Engineer: How does a small helical binder grip a site where an exposed loop, a hydrophobic patch and charged side chains lie close together? The target is a HEPN domain-containing protein from the Cyanobacteriota/Melainabacteria group.

Target sequence: MAVDRKIMAKTYRLKSDESYKAACKSLDEQMYRAVCNRSWYAVMQIITAATYEDLTEVPVPADGKPNWKHERQSSLFRFLAKKHQLPKEQRGLAAEIDIMRERRNDADYVSPNERHANAQSAKRSLETAEKVRAAIFKLIGNRWDAHVQTVLAKDISNG

Starting minibinder, 63 residues: SAAKLRASRAYMKALRESIAKLRKEGAKENELLIELLQELLRGEQGDYKKAKAFAEKNGLPTN

Predicted structure:
């Protein structure tokens, strides 16, 4: 049975929305490890959604679960950015994706000095998640449901 | 199960075909994507080997 890439892209986009909202709430509650964790998953999930929607060159297993390692997310983003000729400043987000992955690793694994479990690191990861999500919405967001478009329009008018 | 092994072989074939197509279209231009697909292929080859060994150990069909 073939994987329906459009359904998978929608599923991962919605998961990214939930992760991003959870990251924002976690920051409000000063739960910095959770911000790093949720921000990372928001980025991974939106890149996964874009890969399903746009990168037909990347085959998907029959069970529909992507086997794309965490360390390859910045490479997927670089390829998307190159394919769509994103401005240089947005292509630089790939380096920030690698850095936030490390912050998430520090937040999740036993670490003696938790050097990234602080407000500055959390805010940085959330900012990267916001920027990466915005870049991907701009590339393919018009193919997504009205809920996503309503949120984007509200953010612009309130922003 | 035999269905999982067949699906894995089909997925590896799809990965090899995509790599070949990208090389033909421009190996240097597609270098990053080819490297990603090669990593996925290596991972699937390993997973396939383990699944096949499990099936053989337990007397399950592998075709």
């Amino acid at each position: 049975m073939a994987v329906d890439r459009k359904i998978m892209a929608k599923t991962y986009r919605l998961k990214s929305d939930e992760s991003y909202k959870a990251a924002c709430k976690s920051l409000d509650e000063q739960m910095y490890r959770a911000v790093c964790n949720r921000s990372w998953y928001a980025v991974m999930q939106i890149i996964t959604a874009a890969t399903y929607e746009d990168l037909t060159e990347v085959p998907v297993p029959a069970d529909g679960k992507p086997n794309w390692k965490h360390e390859r997310q910045s490479s997927l983003f670089r390829f998307l950015a190159k394919k769509h000729q994103l401005p240089k400043e947005q292509r630089g987000l790939a380096a920030e994706i690698d850095i936030m992955r490390e912050r998430r690793n520090d937040a999740d694994y036993v670490s003696p000095n938790e050097r990234h479990a602080n407000a500055q690191s959390a805010k940085r990861s959330l900012e990267t998640a916001e920027k990466v999500r915005a870049a991907i919405f701009k590339l393919i967001g018009n193919r997504w449901d009205a809920h996503v478009q309503t949120v984007l329009a509200k953010d612009i008018s309130n922003g | 199960s035999a269905a999982k092994l067949r699906a894995s072989r089909a997925y590896m074939k799809a990965l090899r075909e995509s790599i070949a197509k990208l090389r033909k279209e421009g190996a240097k231009e597609n270098e990053l994507l080819i490297e990603l697909l090669q990593e996925l292929l290596r991972g699937e080859q390993g997973d396939y080997k383990k699944a096949k060994a499990f099936a053989e150990k337990n007397g399950l069909p592998t075709n």

Analyst: It has to cover nonpolar surface while leaving polar groups with partners or water. The binder's first helix lies against the target loop around Pro59, and its second reaches target Val58, Trp68, Arg72 and Phe79. All structures and binding outcomes here are computed, not measured.

Engineer: Take Gln38→Glu and Leu40→Met in the binder. Leu40 rests on target Trp68, while Gln38 has no lasting contact. What happens?

Analyst: Predicted binding is greatly improved, and this becomes the parent, the design that further replacements build on. Met40 keeps target Trp68 and adds Asn67, while binder Glu39 gains target Lys69. Flexible methionine may fit this loop better, though Glu38 could also contribute.

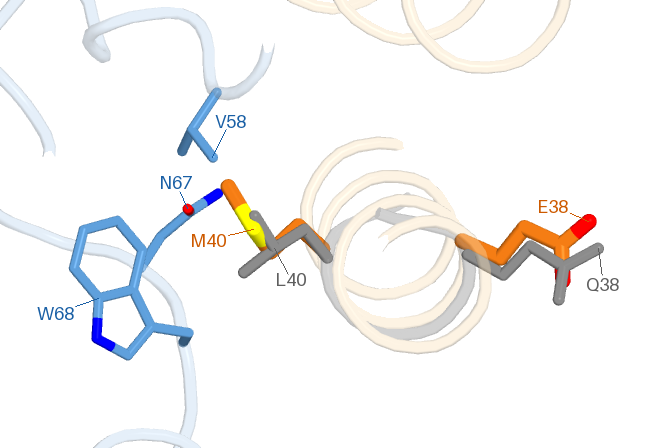
Leu40→Met and Gln38→Glu, with old side chains gray, new ones orange, and target Val58, Asn67 and Trp68 blue. Each close-up shows one of several predicted models, with close polar atoms joined by dashes; the description keeps to bonds found in a majority of the models.

Engineer: What about Leu15→Thr, Glu29→Gln and Leu33→Phe? Leu15 covers target Pro59, Glu29 grazes target Lys82, and Leu33 meets target Glu57 and Phe79.

Analyst: The calculation strongly disfavors them. Phe33 adds target Val58, but Thr15 only brushes target Pro59, and binder Ser18 loses its contact there. Uncovering the proline ring may outweigh the aromatic gain.

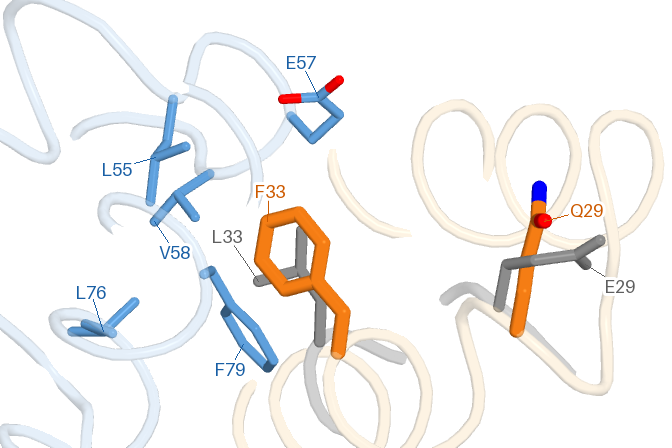
Leu33→Phe and Glu29→Gln, with target Glu57, Val58 and Phe79.

Engineer: And Leu15→Asn, Leu33→Met and Glu39→Tyr? Besides those same leucines, this changes a glutamate that forms salt bridges with target Lys69 and Arg72.

Analyst: It is a much poorer predicted binder, with no reliable placement on the target. Losing both nonpolar cover and charge pairing is a plausible cause.

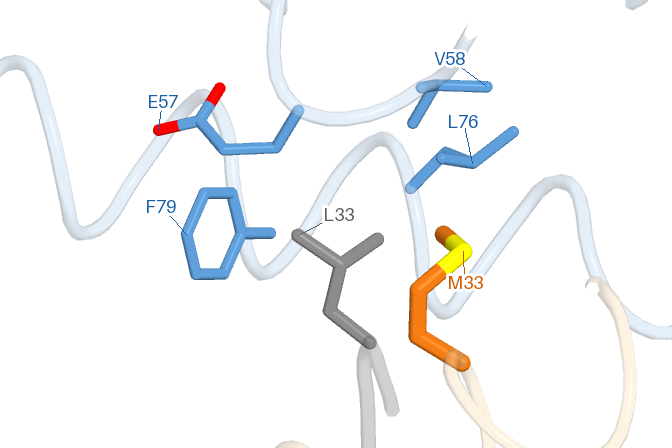
Leu33→Met overlaid on the parent's pose, near target Glu57, Val58 and Phe79.

Engineer: Consider Ala14→Leu, Leu33→Pro and Leu37→Lys. Ala14 touches target Pro59, Leu33 target Glu57 and Phe79, and Leu37 target Val58.

Analyst: Predicted binding is sharply reduced, and the complex's geometry is uncertain. Proline may distort the second helix, while lysine puts a charge where leucine meets a nonpolar side chain.

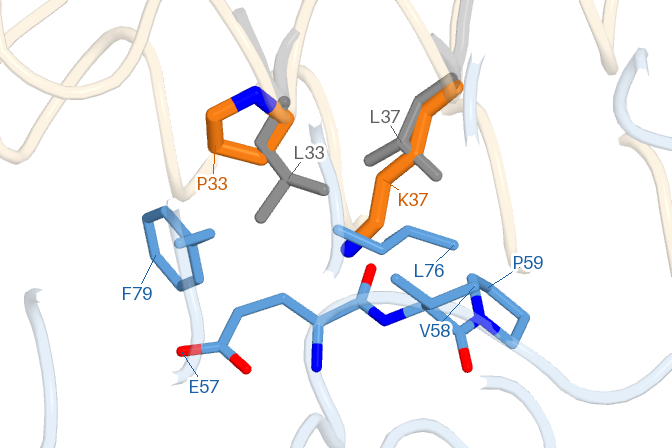
Leu37→Lys and Leu33→Pro overlaid on the parent's pose, with target Val58 and Phe79.

Engineer: How do Leu15→Pro, Ser18→Asp and Glu35→Arg fare? Leu15 and Ser18 contact target Pro59, Ser18 hydrogen-bonds to the backbone of target Glu57, and Glu35 skims target Arg72.

Analyst: They are heavily disfavored, and no dependable pose emerges. Each is suspect: proline interrupts helical hydrogen bonds, aspartate would approach acidic target Glu57, and arginine basic target Arg72.

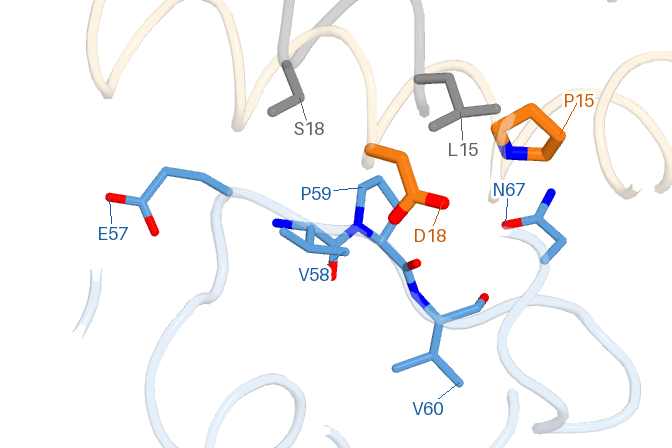
Ser18→Asp and Leu15→Pro overlaid on the parent's pose, beside target Glu57 and Pro59.

Engineer: What of Leu33→Met with Glu56→Lys? Leu33 sits against target Glu57 and Phe79, and Glu56 has no regular target partner.

Analyst: Predicted binding is essentially unchanged, so the parent stays. Met33 keeps target Phe79 and trades Glu57 for Val58, while binder Ser18 slips off target Pro59. Methionine seems an adequate hydrophobic substitute here.

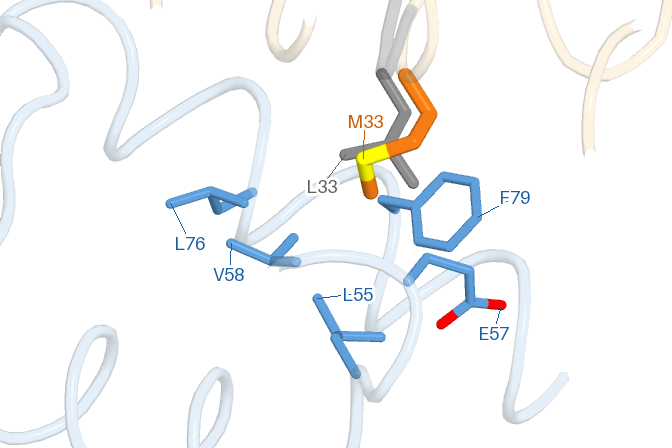
Leu33→Met among target Leu55, Glu57, Val58 and Phe79.

Engineer: Suppose Leu33→Met comes with Leu36→Met and Leu37→Ala. Leu36 lies against target Trp68, Arg72 and Leu76, and Leu37 against target Val58.

Analyst: That is a far poorer predicted binder. Met36 contacts target Val58 and Leu76 but gives up Trp68 and Arg72, and Ala37 makes no lasting contact. Since Met33 is tolerated elsewhere, the cost probably lies at 36, 37 or both.

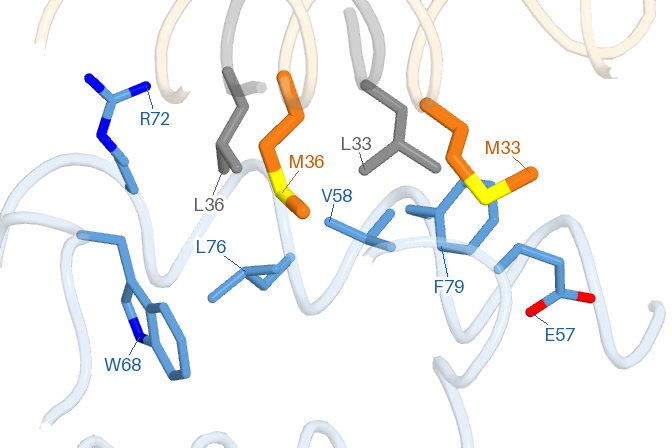
Leu36→Met and Leu33→Met, with target Val58, Trp68, Arg72 and Leu76.

Engineer: And Ala14→Leu with Glu39→Trp? The alanine meets target Pro59, and the glutamate pairs with target Lys69 and Arg72.

Analyst: Predicted binding falls steeply. Leu14 still touches target Pro59. Trp39 lies on target Glu71 and Arg72, with a backbone hydrogen bond to the latter, but both salt bridges vanish. Aromatic bulk apparently cannot replace negative charge beside this basic patch.

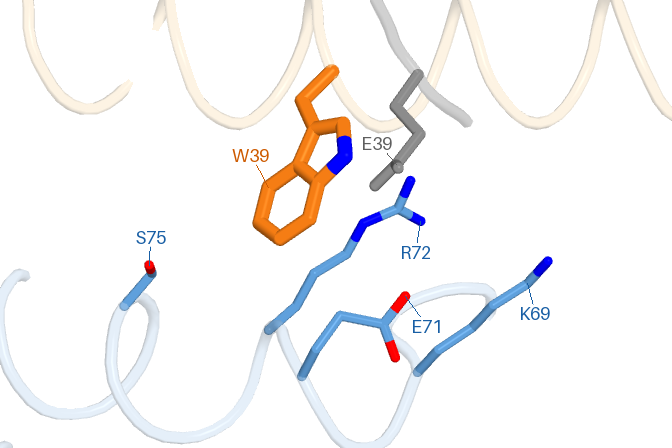
Glu39→Trp beside target Lys69, Glu71 and Arg72.

Engineer: What comes of Ser18→Asp and Leu32→Phe? Ser18 bonds to the backbone of target Glu57, while Leu32 has no persistent contact.

Analyst: The pair is strongly disfavored. Phe32 reaches target Ser75, Leu76 and Phe79, but Asp18 loses the hydrogen bond, binder Ala14 leaves target Pro59, and binder Leu36 leaves target Leu76. Aspartate may be repelled by target Glu57, or the new ring may displace existing packing.

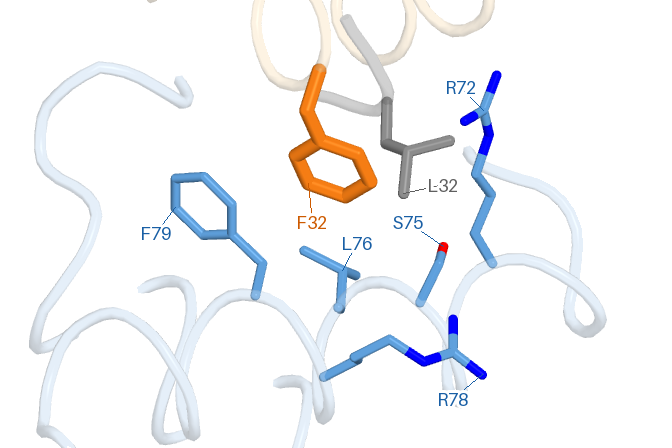
Leu32→Phe with target Ser75, Leu76 and Phe79.

Engineer: Take Leu37→Tyr and Met40→Leu. Leu37 covers target Val58, and Met40 touches target Asn67 and Trp68.

Analyst: Predicted binding is greatly reduced, without a trustworthy pose. Tyrosine may be too large for the space by target Val58, and returning to Leu40 may surrender the earlier gain.

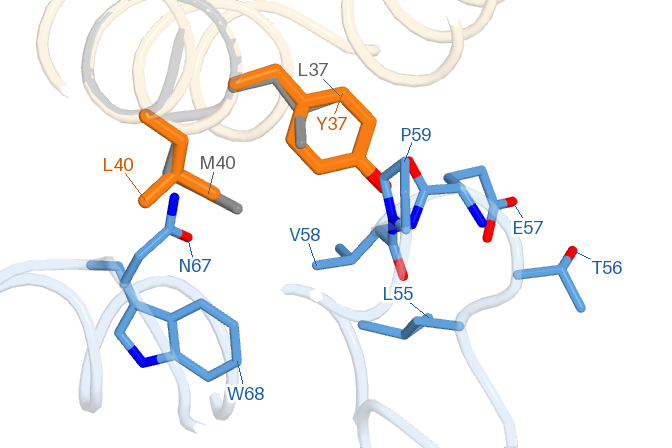
Leu37→Tyr and Met40→Leu overlaid on the parent's pose, with target Val58, Asn67 and Trp68.

Engineer: How about Tyr11→Ala and Ser18→Glu? Tyr11 spans target Pro59, Val60 and Pro61 and both touches and hydrogen-bonds to target Asn67. Ser18 holds the backbone of target Glu57.

Analyst: This design is a much poorer predicted binder. Ala11 no longer holds the target, and Glu18 touches target Glu57 without the hydrogen bond. Aromatic rings pack well against prolines, so the first helix probably loses a broad anchor along with a polar one.

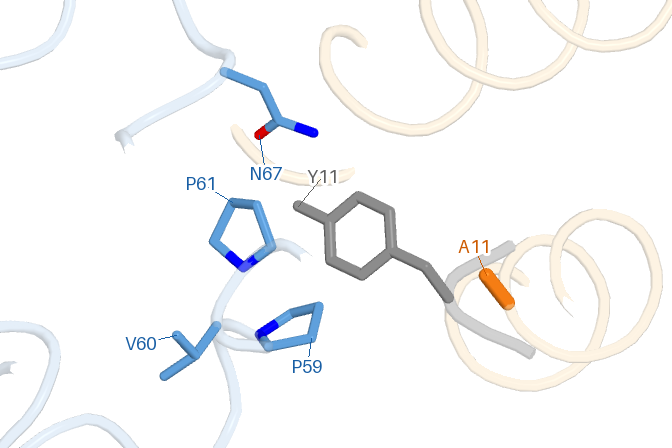
Tyr11→Ala beside target Pro59, Val60, Pro61 and Asn67.

Engineer: And Glu29→Ala, Leu37→Pro and Met40→Ile? Glu29 brushes target Lys82, Leu37 meets target Val58, and Met40 target Asn67 and Trp68.

Analyst: The calculation disfavors them by a wide margin. Ala29 and Pro37 lack stable contacts, Ile40 only grazes target Val58 and Arg72, and binder Glu39 loses target Lys69. Proline likely disturbs the helix, and branched isoleucine may lack methionine's reach.

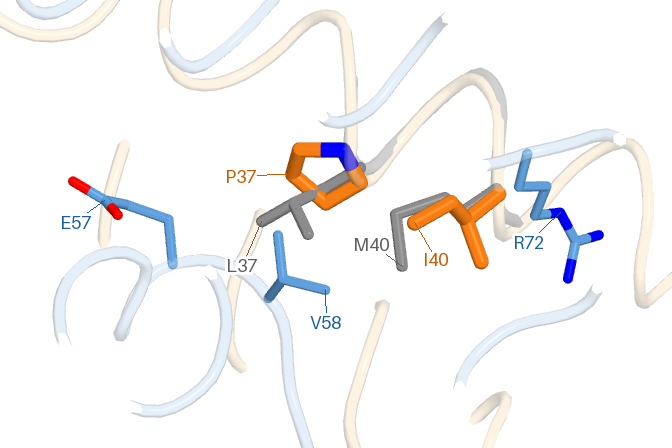
Met40→Ile and Leu37→Pro near target Val58 and Arg72, with the parent overlaid on the new pose.

Engineer: Consider Leu37→Tyr, Glu39→Ser and Met40→Glu, in the stretch that contacts target Val58, Asn67, Trp68, Lys69 and Arg72.

Analyst: Predicted binding drops sharply, and the binder's position is unresolved. Serine cannot form salt bridges, glutamate would be costly to bury against target Trp68, and tyrosine may again crowd its site.

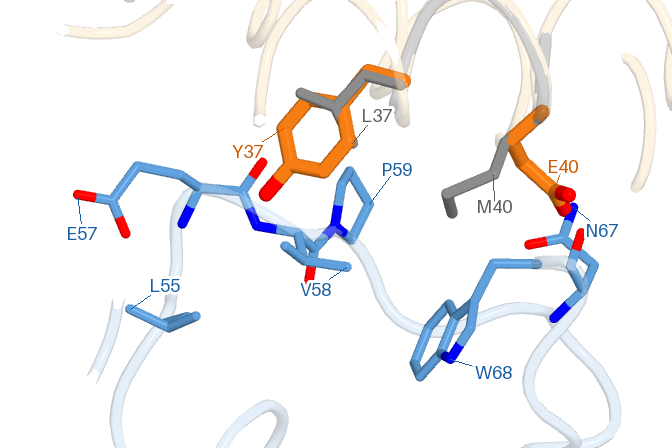
Leu37→Tyr and Met40→Glu overlaid on the parent's pose, with target Val58, Asn67 and Trp68.

Engineer: What about Ala2→Ser, Ser18→Ala and Leu33→Met? Ala2 has no settled contact, Ser18 bonds to target Glu57, and Leu33 touches that residue and target Phe79.

Analyst: Predicted binding is reduced. Met33 adds target Val58, and Ala18 retains target Pro59 but lacks the hydrogen bond. Binder Glu39 and Met40 also lose target Lys69 and Asn67, respectively. The missing serine hydroxyl is a likely cause, though it is not tested alone.

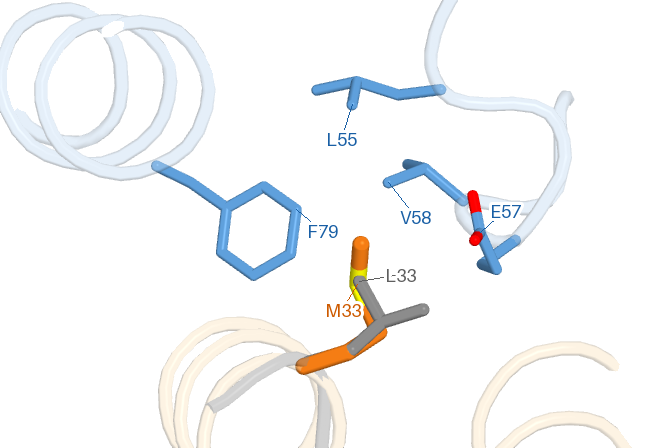
Leu33→Met near target Glu57, Val58 and Phe79, with the parent overlaid on the new pose.

Engineer: How do Ala7→Met, Ser18→Val and Met40→Arg compare? Ala7 skims target Ala62, Ser18 bonds to target Glu57, and Met40 rests on target Asn67 and Trp68.

Analyst: They make a far poorer predicted binder. Met7 adds no contact, and Val18 touches target Pro59 but loses the hydrogen bond. Arg40 keeps methionine's partners and bonds to the backbone of target Asn67, yet sits near target Lys65. Repulsion there may compound the loss at 18.

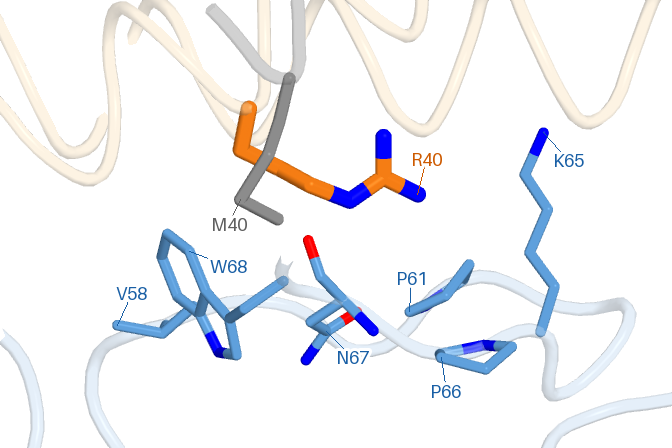
Met40→Arg with target Lys65, Asn67 and Trp68.

Engineer: And Glu29→Asp with Leu37→Arg? Glu29 lightly touches target Lys82, and Leu37 covers target Val58.

Analyst: The design is strongly disfavored and has no convincing pose. Shortening a peripheral acid seems mild, so the charge beside nonpolar target Val58 is the likelier problem.

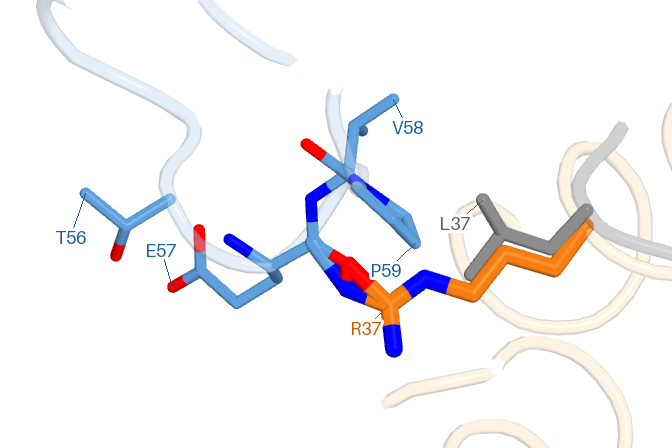
Leu37→Arg overlaid on the parent's pose, near target Glu57, Val58 and Pro59.

Engineer: Take Ala14→Leu and Glu35→Ile. Ala14 contacts target Pro59, and Glu35 just reaches target Arg72.

Analyst: Predicted binding is about the same, and the parent is kept. Both new residues make much the same contacts as the old. Binder Glu39 loses its salt bridge to target Lys69, which suggests that this particular bridge is dispensable.

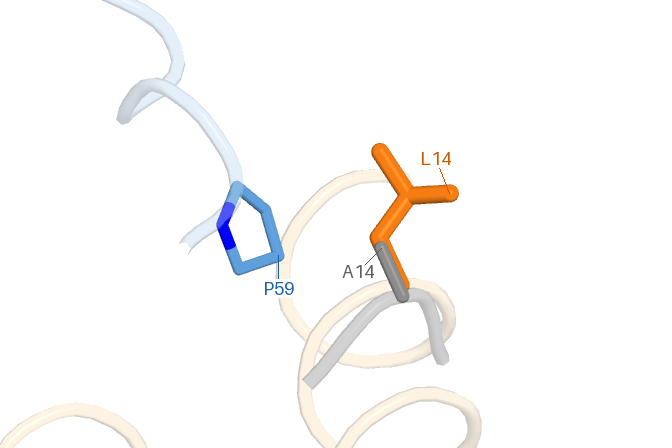
Ala14→Leu beside target Pro59.

Engineer: What of Ala14→Trp and Asn30→Met? Ala14 sits on target Pro59, and Asn30 grazes target Phe79.

Analyst: Predicted binding is much reduced, with no reliable arrangement to inspect. A position that accepts leucine may still be too tight for tryptophan, but Met30 cannot be excluded as a cause.

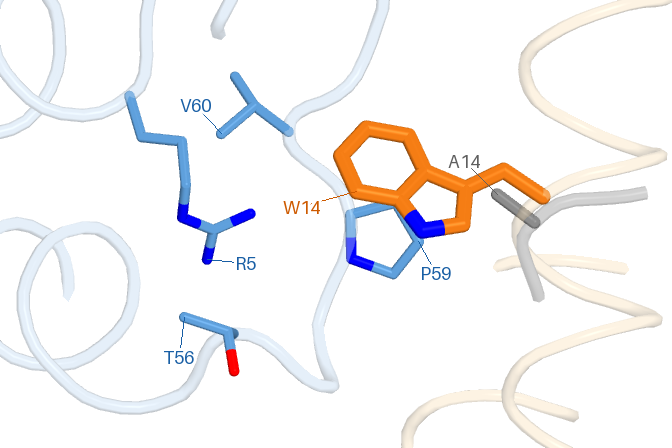
Ala14→Trp overlaid on the parent's pose, with target Thr56, Pro59 and Val60.

Engineer: And Ala27→Gly, Leu33→Met and Gly43→Met? Leu33 meets target Glu57 and Phe79. Neither Ala27, in the binder's loop, nor Gly43, in its second helix, has a lasting contact.

Analyst: The calculation favors this design, and it becomes the parent. The pose shifts: Met43 reaches target Glu71 and Arg72, and Met33 adds target Leu55. Binder Ala7 gains target Asp63, and binder Tyr11 gains target Ala62 and a hydrogen bond to target Trp68. Some packing is lost, including binder Leu36 on target Arg72. Replacing glycine with methionine may both steady the helix and extend the interface, though its share is not isolated.

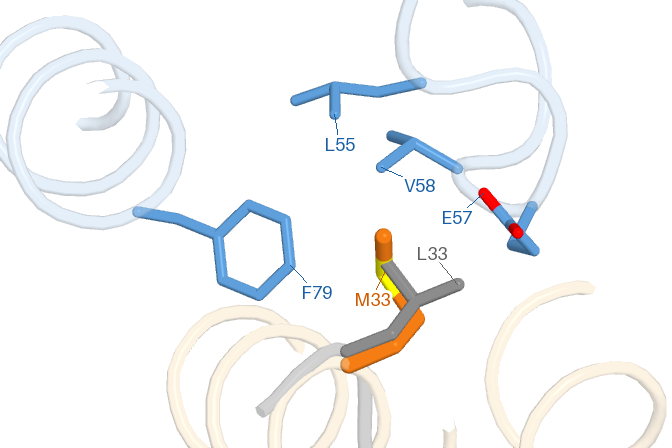
Leu33→Met near target Leu55, Glu57 and Phe79, with the previous parent overlaid on the new pose.

Engineer: Which design is best overall?

Analyst: That one, carrying Ala27→Gly, Leu33→Met, Gln38→Glu, Leu40→Met and Gly43→Met. It is a far better predicted binder than the start, with a confidently modelled interface.

Its sequence: SAAKLRASRAYMKALRESIAKLRKEGGKENELMIELLEEMLRMEQGDYKKAKAFAEKNGLPTN

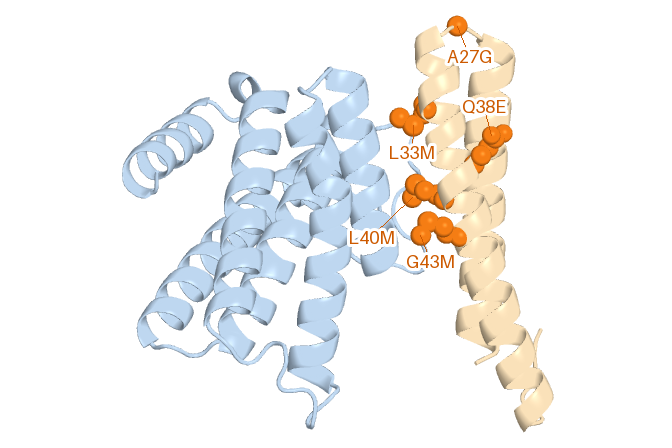
The final complex, with the target pale blue, the binder pale orange, and side chains that differ from the start as orange spheres.

Engineer: So what does this target want from a binder?

Analyst: On the first helix, the predictions favor wrapping target Pro59 with aromatic Tyr11, nonpolar Leu15, and alanine or leucine at 14. Binder Ser18 supplies a small hydrogen-bonding side chain for the backbone of target Glu57.

On the second helix, they favor leucines and flexible methionines. In the final model, Met33 and Leu36 cover target Phe79, Leu37 holds target Val58, Met40 now lies on target Val58 and Leu76, and Met43 reaches target Glu71 and Arg72. Acids complement the basic rim: binder Glu39 now pairs with target Arg78, and binder Glu44 and Asp47 with target Lys69 and Arg72.

They disfavor designs that put proline in these helices, remove Tyr11, Leu15, Ser18 or the acid at 39, place tryptophan at 14 or a charge at 40, or swap Leu37 for something small, charged or aromatic. Because every design combines replacements, these preferences for individual positions remain inferences.